# Interface variants of a minibinder against a bacterial enoyl-CoA hydratase/isomerase

The starting design was a 63-residue minibinder that rested two helices and a loop against a bacterial enoyl-CoA hydratase/isomerase family protein.

Target sequence: MNDYKLIKVEQSEGRTDIILNSPPLNILTIAMMGEISDAANQAAADGALRALVFRSEGKHFSAGADVAEHTNEMVNEMIIAFGDMFKVISEVPAVTIAAVDGSALGGGCELATFCDIVVASDRAKLGQPEIQLGVFPPVAVIIFPRLIGRNRAMELLLSGAVIGAEEAERIGLINHIFPADEFIEKVDEFVANFTKLSASSLALTKKMIDRGLYVPVREGLRMADETYLNELMITDDANEGLASFLEKRKPLWKNR

Starting design: SEATEEALAAFLYDEFPGNEELVDQVLNGEITPTEFLEKVKANGADVEHFAIGVLALLLAKEQ

This is the structural model for those sequences.
Amino acid sequence: MNDYKLIKVEQSEGRTDIILNSPPLNILTIAMMGEISDAANQAAADGALRALVFRSEGKHFSAGADVAEHTNEMVNEMIIAFGDMFKVISEVPAVTIAAVDGSALGGGCELATFCDIVVASDRAKLGQPEIQLGVFPPVAVIIFPRLIGRNRAMELLLSGAVIGAEEAERIGLINHIFPADEFIEKVDEFVANFTKLSASSLALTKKMIDRGLYVPVREGLRMADETYLNELMITDDANEGLASFLEKRKPLWKNR
Amino acid sequence: SEATEEALAAFLYDEFPGNEELVDQVLNGEITPTEFLEKVKANGADVEHFAIGVLALLLAKEQ
């Protein structure tokens, strides 16, 4: 099935988990990023995928990239691998969910907060401390202002501060906090809310949210109407949802 | 911040097993981060292959 050395992949109906598996720190090496990219590509090829879940073995999500890979001789390869991983993740036609238990720092925080949804345990810590090394987080500088606004992003990224789960939720960096002692059970309950839905409908909804995010409202509304009529309503599942309601039965999703 | 100190402590104990006294010392300010790295390296720890986030937090404790 999977010959990965640094991650595990677990599959269930409509769900794939990519599990960081180099404890205790789950360092995002070039090798691990390559495995993540490969696993995410394979998951994306499944038309029935509803959720791609990133989680971790051990007490932490990820402490970030490898110090040794920031040398002049390795940094180009590292940045290319890092960027390729995020490109692959951004193209997944399913809900991406980070389940953060423990700490997510640097590239680990970038991986987590790049997902569509972030859930965290109450012991989680998140931060981008790269400024302390004279560098910056190439993904967080782009996504944090969009997630939490410019002023909060400036403070976090320029100070390098680490924040706890409660503050992260309060400012909108993460979606939900679950008790650490129930974390896996609560994550499974949360993910089930998506895996019970149509994969094609989830994918089109996500696509429209992303396409509309940076356009003027009136243009976005026009794009949404076109997508609704020309892409959504030609799917089997858009018609199945209506038909099942009228026939008083549970829908049977074909994910197309 | 408290979250910063807690995250750093958790990672240092996990990354440098067998060096708990040195971890206590750097967290308490009894030795500098540079002194800490030199001492754990002298004890055989690999200070070249650990996480960028941990290093960043550790060096932030210097004056």
């Amino acid at each position: 099935m999977n010959d990965y050395k640094l991650i595990k992949v677990e599959q269930s109906e409509g769900r794939t988990d990519i599990i960081l598996n180099s404890p205790p720190l789950n360092i995002l090496t070039i090798a691990m990023m390559g495995e993540i990219s490969d696993a995410a590509n394979q998951a994306a090829a499944d038309g029935a995928l509803r959720a791609l879940v990133f989680r971790s073995e051990g007490k932490h999500f990820s402490a970030g990239a490898d110090v040794a890979e920031h040398t002049n001789e390795m940094v180009n390869e590292m940045i290319i691998a890092f960027g390729d991983m995020f490109k692959v993740i951004s193209e997944v036609p399913a809900v991406t969910i980070a389940a953060v238990d423990g700490s997510a720092l640097g590239g680990g925080c970038e991986l987590a907060t790049f997902c569509d949804i972030v859930v965290a345990s109450d012991r989680a810590k998140l931060g981008q401390p790269e400024i302390q090394l004279g560098v910056f987080p190439p993904v967080a500088v782009i996504i944090f202002p969009r997630l939490i606004g410019r002023n909060r992003a400036m403070e976090l990224l320029l100070s390098g501060a680490v924040i706890g789960a409660e503050e992260a939720e309060r400012i909108g960096l993460i979606n939900h906090i679950f008790p650490a002692d129930e974390f896996i059970e609560k994550v499974d309950e949360f993910v089930a809310n998506f895996t019970k839905l149509s994969a094609s409908s989830l994918a089109l909804t996500k696509k429209m949210i992303d396409r509309g995010l940076y356009v003027p409202v009136r243009e976005g509304l026009r794009m949404a109407d076109e997508t609704y009529l020309n892409e959504l309503m030609i799917t089997d599942d858009a018609n199945e949802g209506l038909a099942s309601f009228l026939e008083k039965r549970k829908p049977l999703w074909k994910n197309r | 911040s408290e979250a910063t100190e807690e995250a750093l402590a958790a990672f240092l104990y996990d990354e440098f097993p067998g060096n708990e006294e040195l971890v206590d010392q750097v967290l308490n300010g009894e030795i500098t981060p540079t002194e800490f790295l030199e001492k754990v390296k002298a004890n055989g720890a690999d200070v070249e292959h650990f996480a960028i986030g941990v290093l960043a937090l550790l060096l932030a404790k210097e004056q």

Helix 1 of the binder ran from target Val162 and Lys125 toward His60 and Leu25. Binder residues 48 to 53, leading into helix 4, made backbone-to-backbone hydrogen bonds with target Ala63, Ala65, Val67 and Ala68. Helix 4 covered a largely nonpolar target surface including Val67, Pro129 and Leu133.

All structures and binding effects here were computed, and none was tested experimentally. Each mutant was made from, and compared with, the working design, meaning the best one up to that point.

1. L57F enlarged a helix 4 leucine that lay against target Pro129 and Val162. Predicted binding was reduced. The mutant could not be placed reliably on the target, so a poor fit of the rigid ring in the leucine's space was only a plausible explanation.

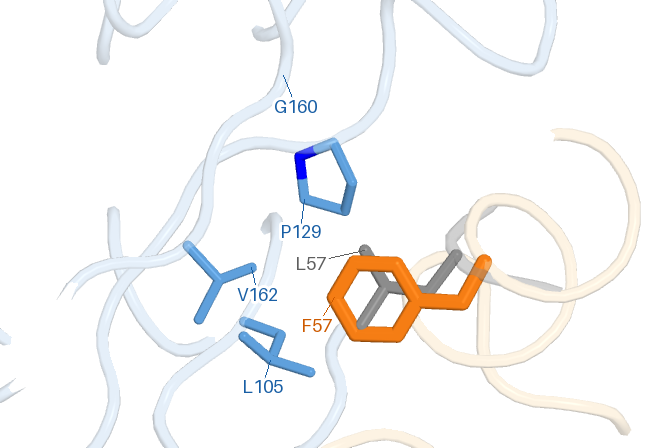
L57F, with the old side chain in gray, the new one in orange, and target Leu105, Pro129, Gly160 and Val162 in blue. Each close-up shows one of several predicted models, with close polar atoms joined by dashes; the text follows the consensus of the predictions, so the two can differ.

2. T4W replaced a helix 1 threonine that hydrogen-bonded to the backbone of target Val162. Predicted binding was essentially unchanged, and the threonine stayed. Trp4 leaned on Val162, but the hydrogen bonds from binder positions 1 and 4 were both lost. The added packing may have roughly paid for them.

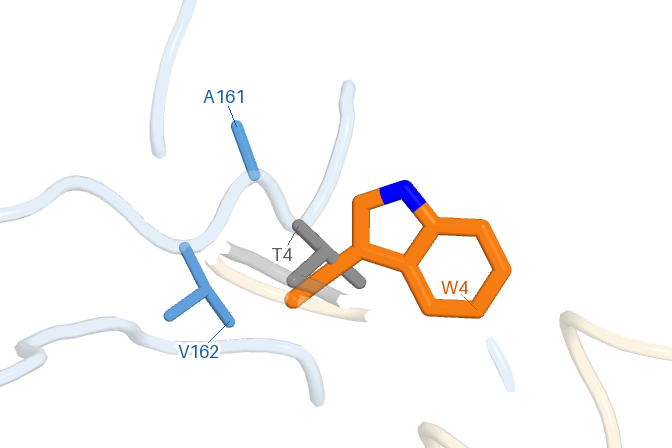
T4W beside target Ala161 and Val162.

3. L57W put tryptophan in place of the leucine touching target Pro129 and Val162. Computed binding went down, and no dependable binding mode emerged. Together with the phenylalanine result, this suggested that the site had little room for an aromatic ring.

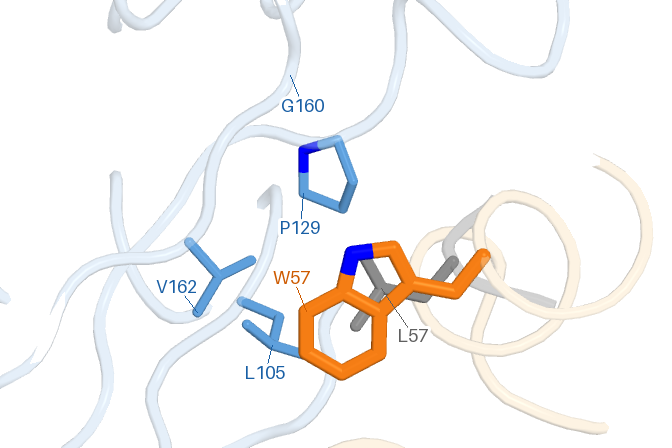
L57W with target Leu105, Pro129, Gly160 and Val162.

4. A3F/F11H/F50H altered helix 1 and the loop. Binder Ala3 had touched target Lys125, Val162 and Ile163; Phe11 had covered target Leu25, His60, Ala63, Ser103 and Leu105; and Phe50 had paired its backbone with target Val67. The combination was predicted to destabilize the complex. Its docking was uncertain, and no single change could be blamed.

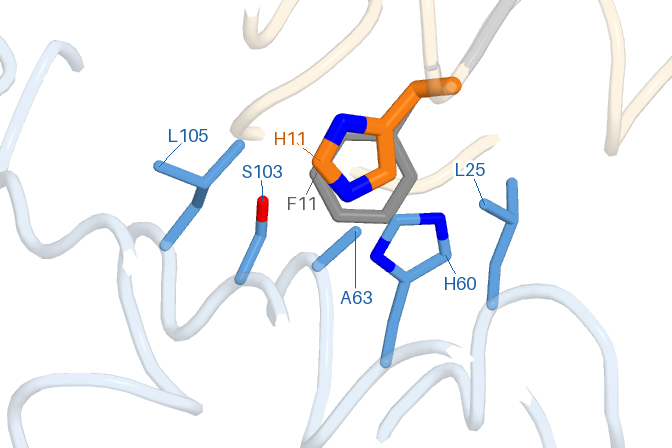
F11H among target Leu25, His60, Ala63, Ser103 and Leu105.

5. E6H/E48K/A51Q changed Glu6, which formed a salt bridge with target Lys125; Glu48, whose backbone bonded to target Ala68; and Ala51, which sat against target Ile27 and Ala63. Predicted binding was reduced. There was no trustworthy complex to inspect, though losing the charge pair or crowding the loop with glutamine could have contributed.

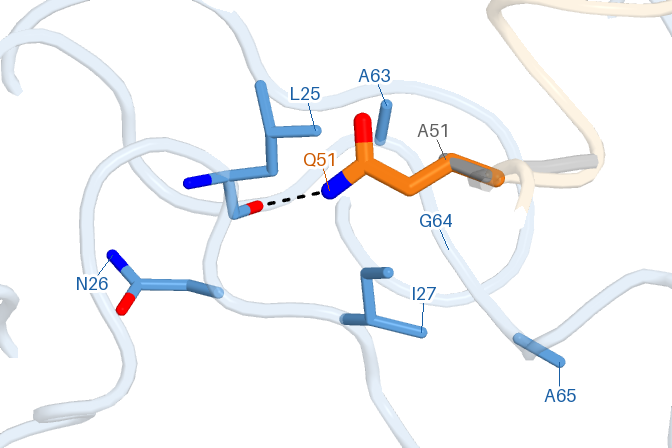
A51Q near target Leu25, Ile27, Ala63 and Ala65.

6. S1Y/E15I/A51L replaced the serine bonded to the backbone of target Val162, the glutamate resting on target Leu25, and the loop alanine beside target Ile27 and Ala63. Computed binding fell, and the binder's position was poorly defined. Both mutants that enlarged Ala51 had lost ground, hinting at limited space there, although neither isolated that change.

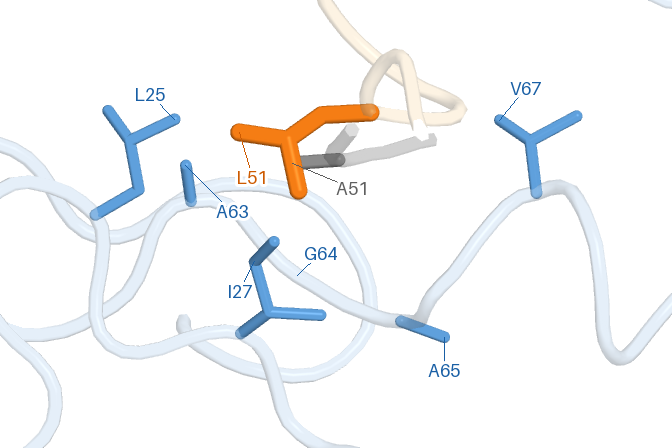
A51L near target Leu25, Ile27, Ala63 and Val67.

7. D14W/I52F/G53Y introduced three aromatic residues. Binder Asp14 had touched target Pro24 and hydrogen-bonded to His60. At the start of helix 4, Ile52 and Gly53 had made backbone bonds to target Ala65 and Ala63, with the isoleucine also nestled among target Val67, His70 and Leu133. The changes were predicted to destabilize the complex, leaving the starting sequence as the working design. No clear docking resulted, but bulk at positions 52 and 53 might have held the two backbones apart.

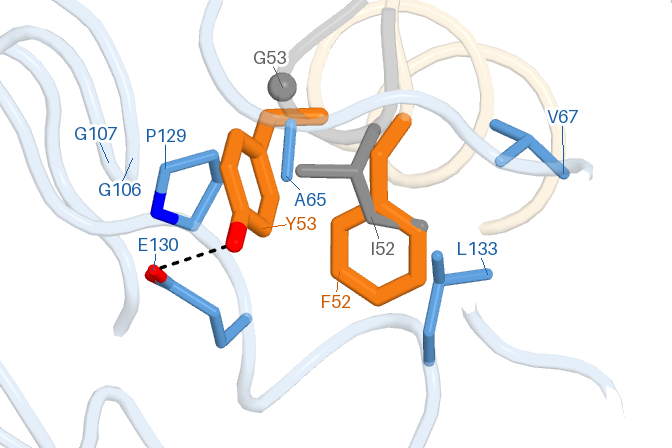
I52F/G53Y with target residues including Ala65, Val67, Pro129 and Leu133.

8. F11L exchanged the helix 1 ring lying across target Leu25, His60, Ala63, Ser103 and Leu105 for a smaller aliphatic group. Predicted binding was greatly improved, and this mutant became the working design. Leu11 retained only His60 and Ser103 as partners, and binder Asp14 lost its contact with target Pro24. These losses did not explain the gain; perhaps the ring had been too large to let the helix settle comfortably.

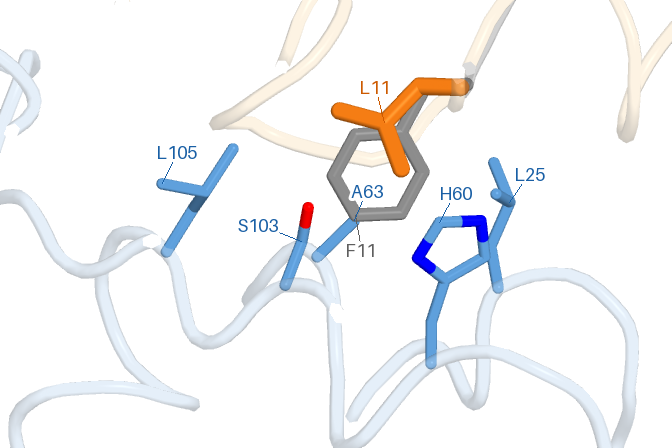
F11L among target Leu25, His60, Ala63, Ser103 and Leu105.

9. A3W/H49Y/F50L changed Ala3, then against target Lys125 and Ile163; His49, which grazed target Ile27 and Asp66; and Phe50, which met target Val67 through both packing and a backbone bond. Computed binding stayed about level, and the mutant was set aside. Trp3 additionally reached target Val162 and Gly164, Tyr49 lay against target Ile27, Thr29 and Asp66, and Leu50 kept just the backbone bond. Binder Thr4 lost its bond to target Val162, and Leu11 its contact with target Ser103. Opposing effects may have cancelled.

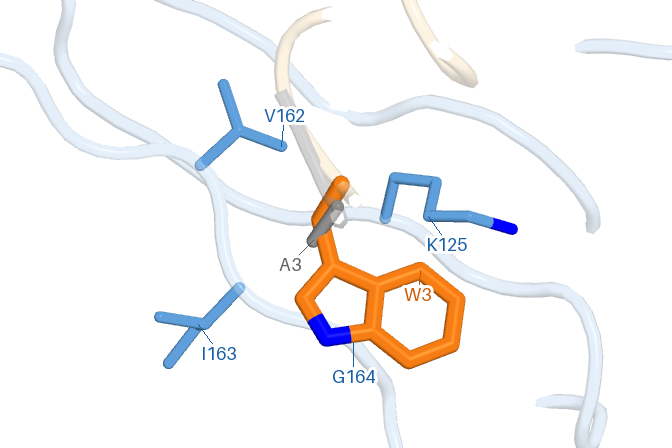
A3W beside target Lys125, Val162, Ile163 and Gly164.

10. E6L removed the helix 1 carboxylate paired with target Lys125. Predicted binding was about the same, so Glu6 remained. Leu6 still lay along the lysine, suggesting that the salt bridge contributed little or that nonpolar contact could substitute for it.

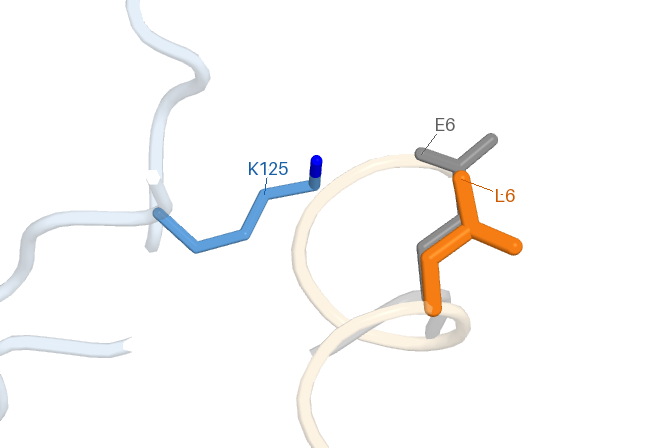
E6L next to target Lys125.

11. A10D added a charge where a helix 1 alanine only brushed target His60. Computed binding hardly moved, and the alanine was retained. The aspartate made equally slight contact, probably sitting too far toward the rim to matter.

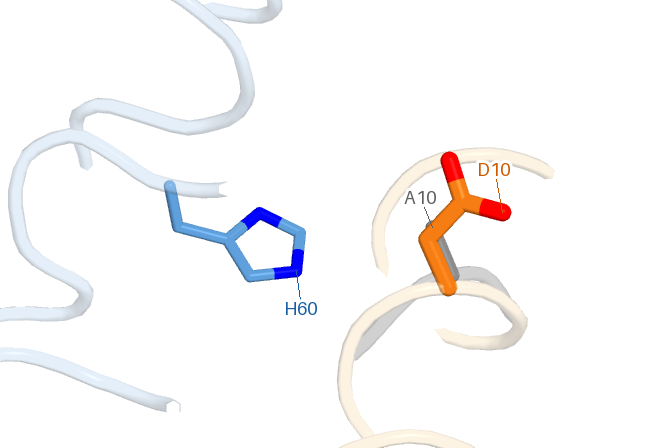
A10D near target His60.

12. L11M substituted methionine for the leucine contacting target His60 and Ser103. This was predicted neither to stabilize nor to destabilize the complex appreciably, and Leu11 stayed. Met11 touched target Leu25, Ser103 and Leu105. The patch apparently accommodated either nonaromatic, hydrophobic side chain more easily than phenylalanine.

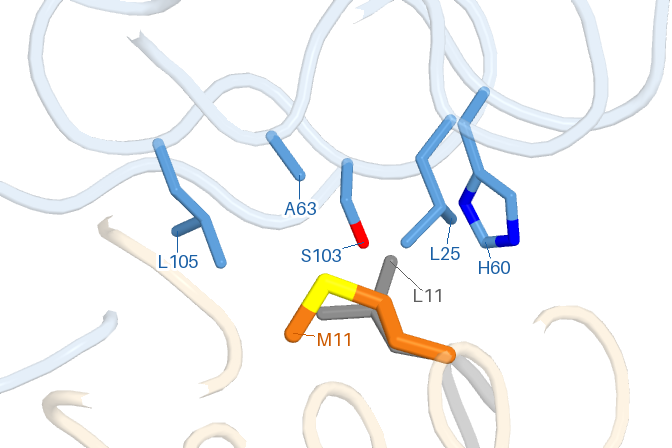
L11M among target Leu25, His60, Ala63, Ser103 and Leu105.

13. H49Y alone replaced the loop histidine that skimmed target Ile27 and Asp66. Predicted binding was effectively unchanged, and the working design kept histidine. Tyr49 settled against Ile27, but that extra contact seemed to be worth little.

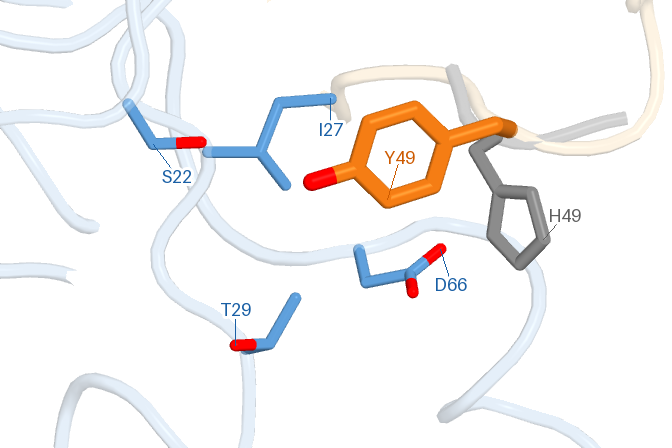
H49Y with target Ser22, Ile27, Thr29 and Asp66.

14. F50L alone changed the loop phenylalanine that rested on target Val67 and bonded to its backbone. Computed binding went up sharply, and the change joined Leu11 in the working design. Leu50 preserved the backbone bond without the packing, binder His49 gained contact with target Asp66, and Leu11 lost target Ser103. Removing the ring may have let the loop seat better, though the contacts did not establish this. Since H49Y alone was neutral, Trp3 or the combination of changes had probably masked this benefit in mutant 9.

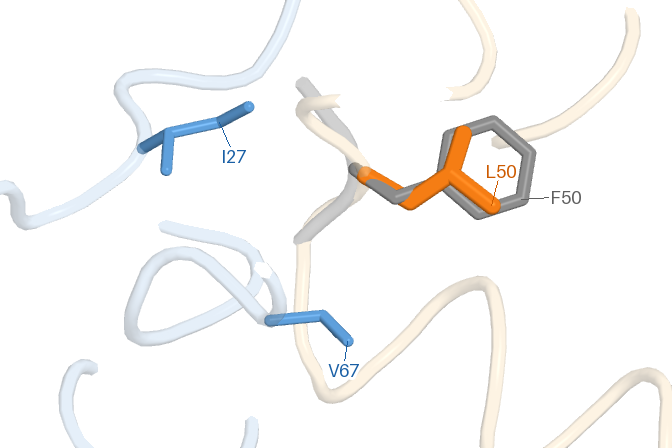
F50L beside target Ile27 and Val67.

15. D14S/V54L/L59A replaced Asp14, which by then formed a salt bridge with target Lys59 as well as its bond to His60, and two lightly engaged helix 4 residues: Val54 near target Leu25 and Ala63, and Leu59 near target Gln132 and Leu133. Predicted binding was improved, and all three changes were kept. Ser14 maintained the His60 bond without the salt bridge, Leu54 reached Leu25, and Ala59 sat against Gln132, while binder Ile52 lost a contact with target Glu130. A closer fit of helix 4 was a plausible cause, but the individual contributions could not be separated.

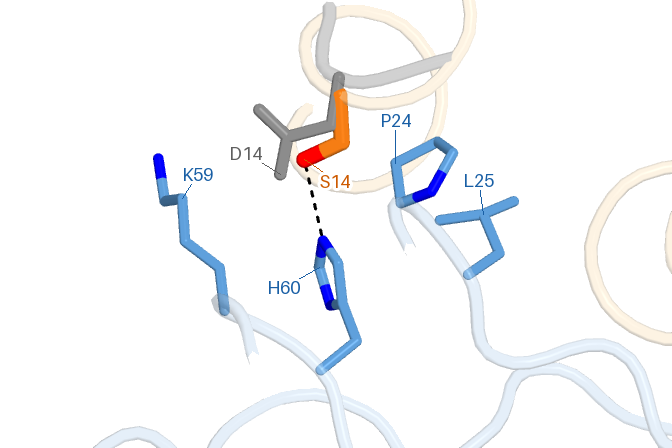
D14S with target Pro24, Leu25, Lys59 and His60.

The best design overall was mutant 15, carrying F11L/D14S/F50L/V54L/L59A. Its interface was modeled with confidence, and its predicted binding was greatly improved over the start.

Final design: SEATEEALAALLYSEFPGNEELVDQVLNGEITPTEFLEKVKANGADVEHLAIGLLALLAAKEQ

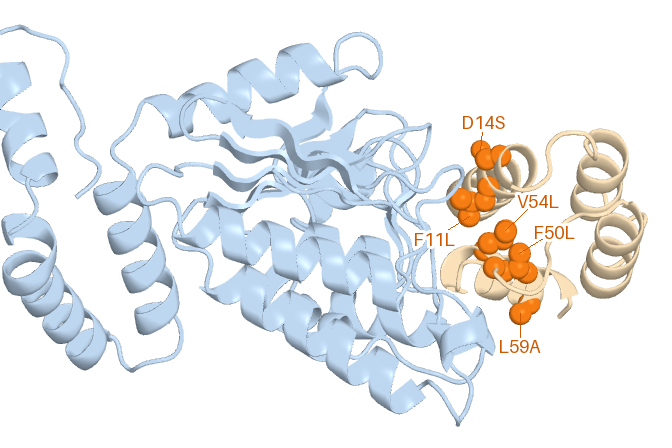
The final complex, with the target in pale blue, the binder in pale orange and the side chains that differ from the start as orange spheres.

The predictions favored a binder whose residues 50, 52 and 53 paired backbones with target Val67, Ala65 and Ala63. Next to this pairing, binder Ile52, Leu55, Ala56 and Leu57 supplied aliphatic cover for target Val67, Pro129 and Leu133. Helix 1 completed the interface, with Ser1 and Thr4 bonding to the backbone of target Val162, and Ala3, Glu6 and Ala7 flanking target Lys125.

The clearest predicted preferences were for leucine over phenylalanine at binder positions 11 and 50, with methionine serving about as well at 11. Ser14, Leu54 and Ala59 were favored as a set, and neither salt bridge, to target Lys59 or Lys125, appeared essential. The predictions argued against aromatic residues at binder position 57 and, less certainly because other changes came along, against enlarging Ala51, Ile52 or Gly53. Extra aromatic contact at positions 4 and 49 brought no computed gain, so fit seemed to matter more to this target than added bulk.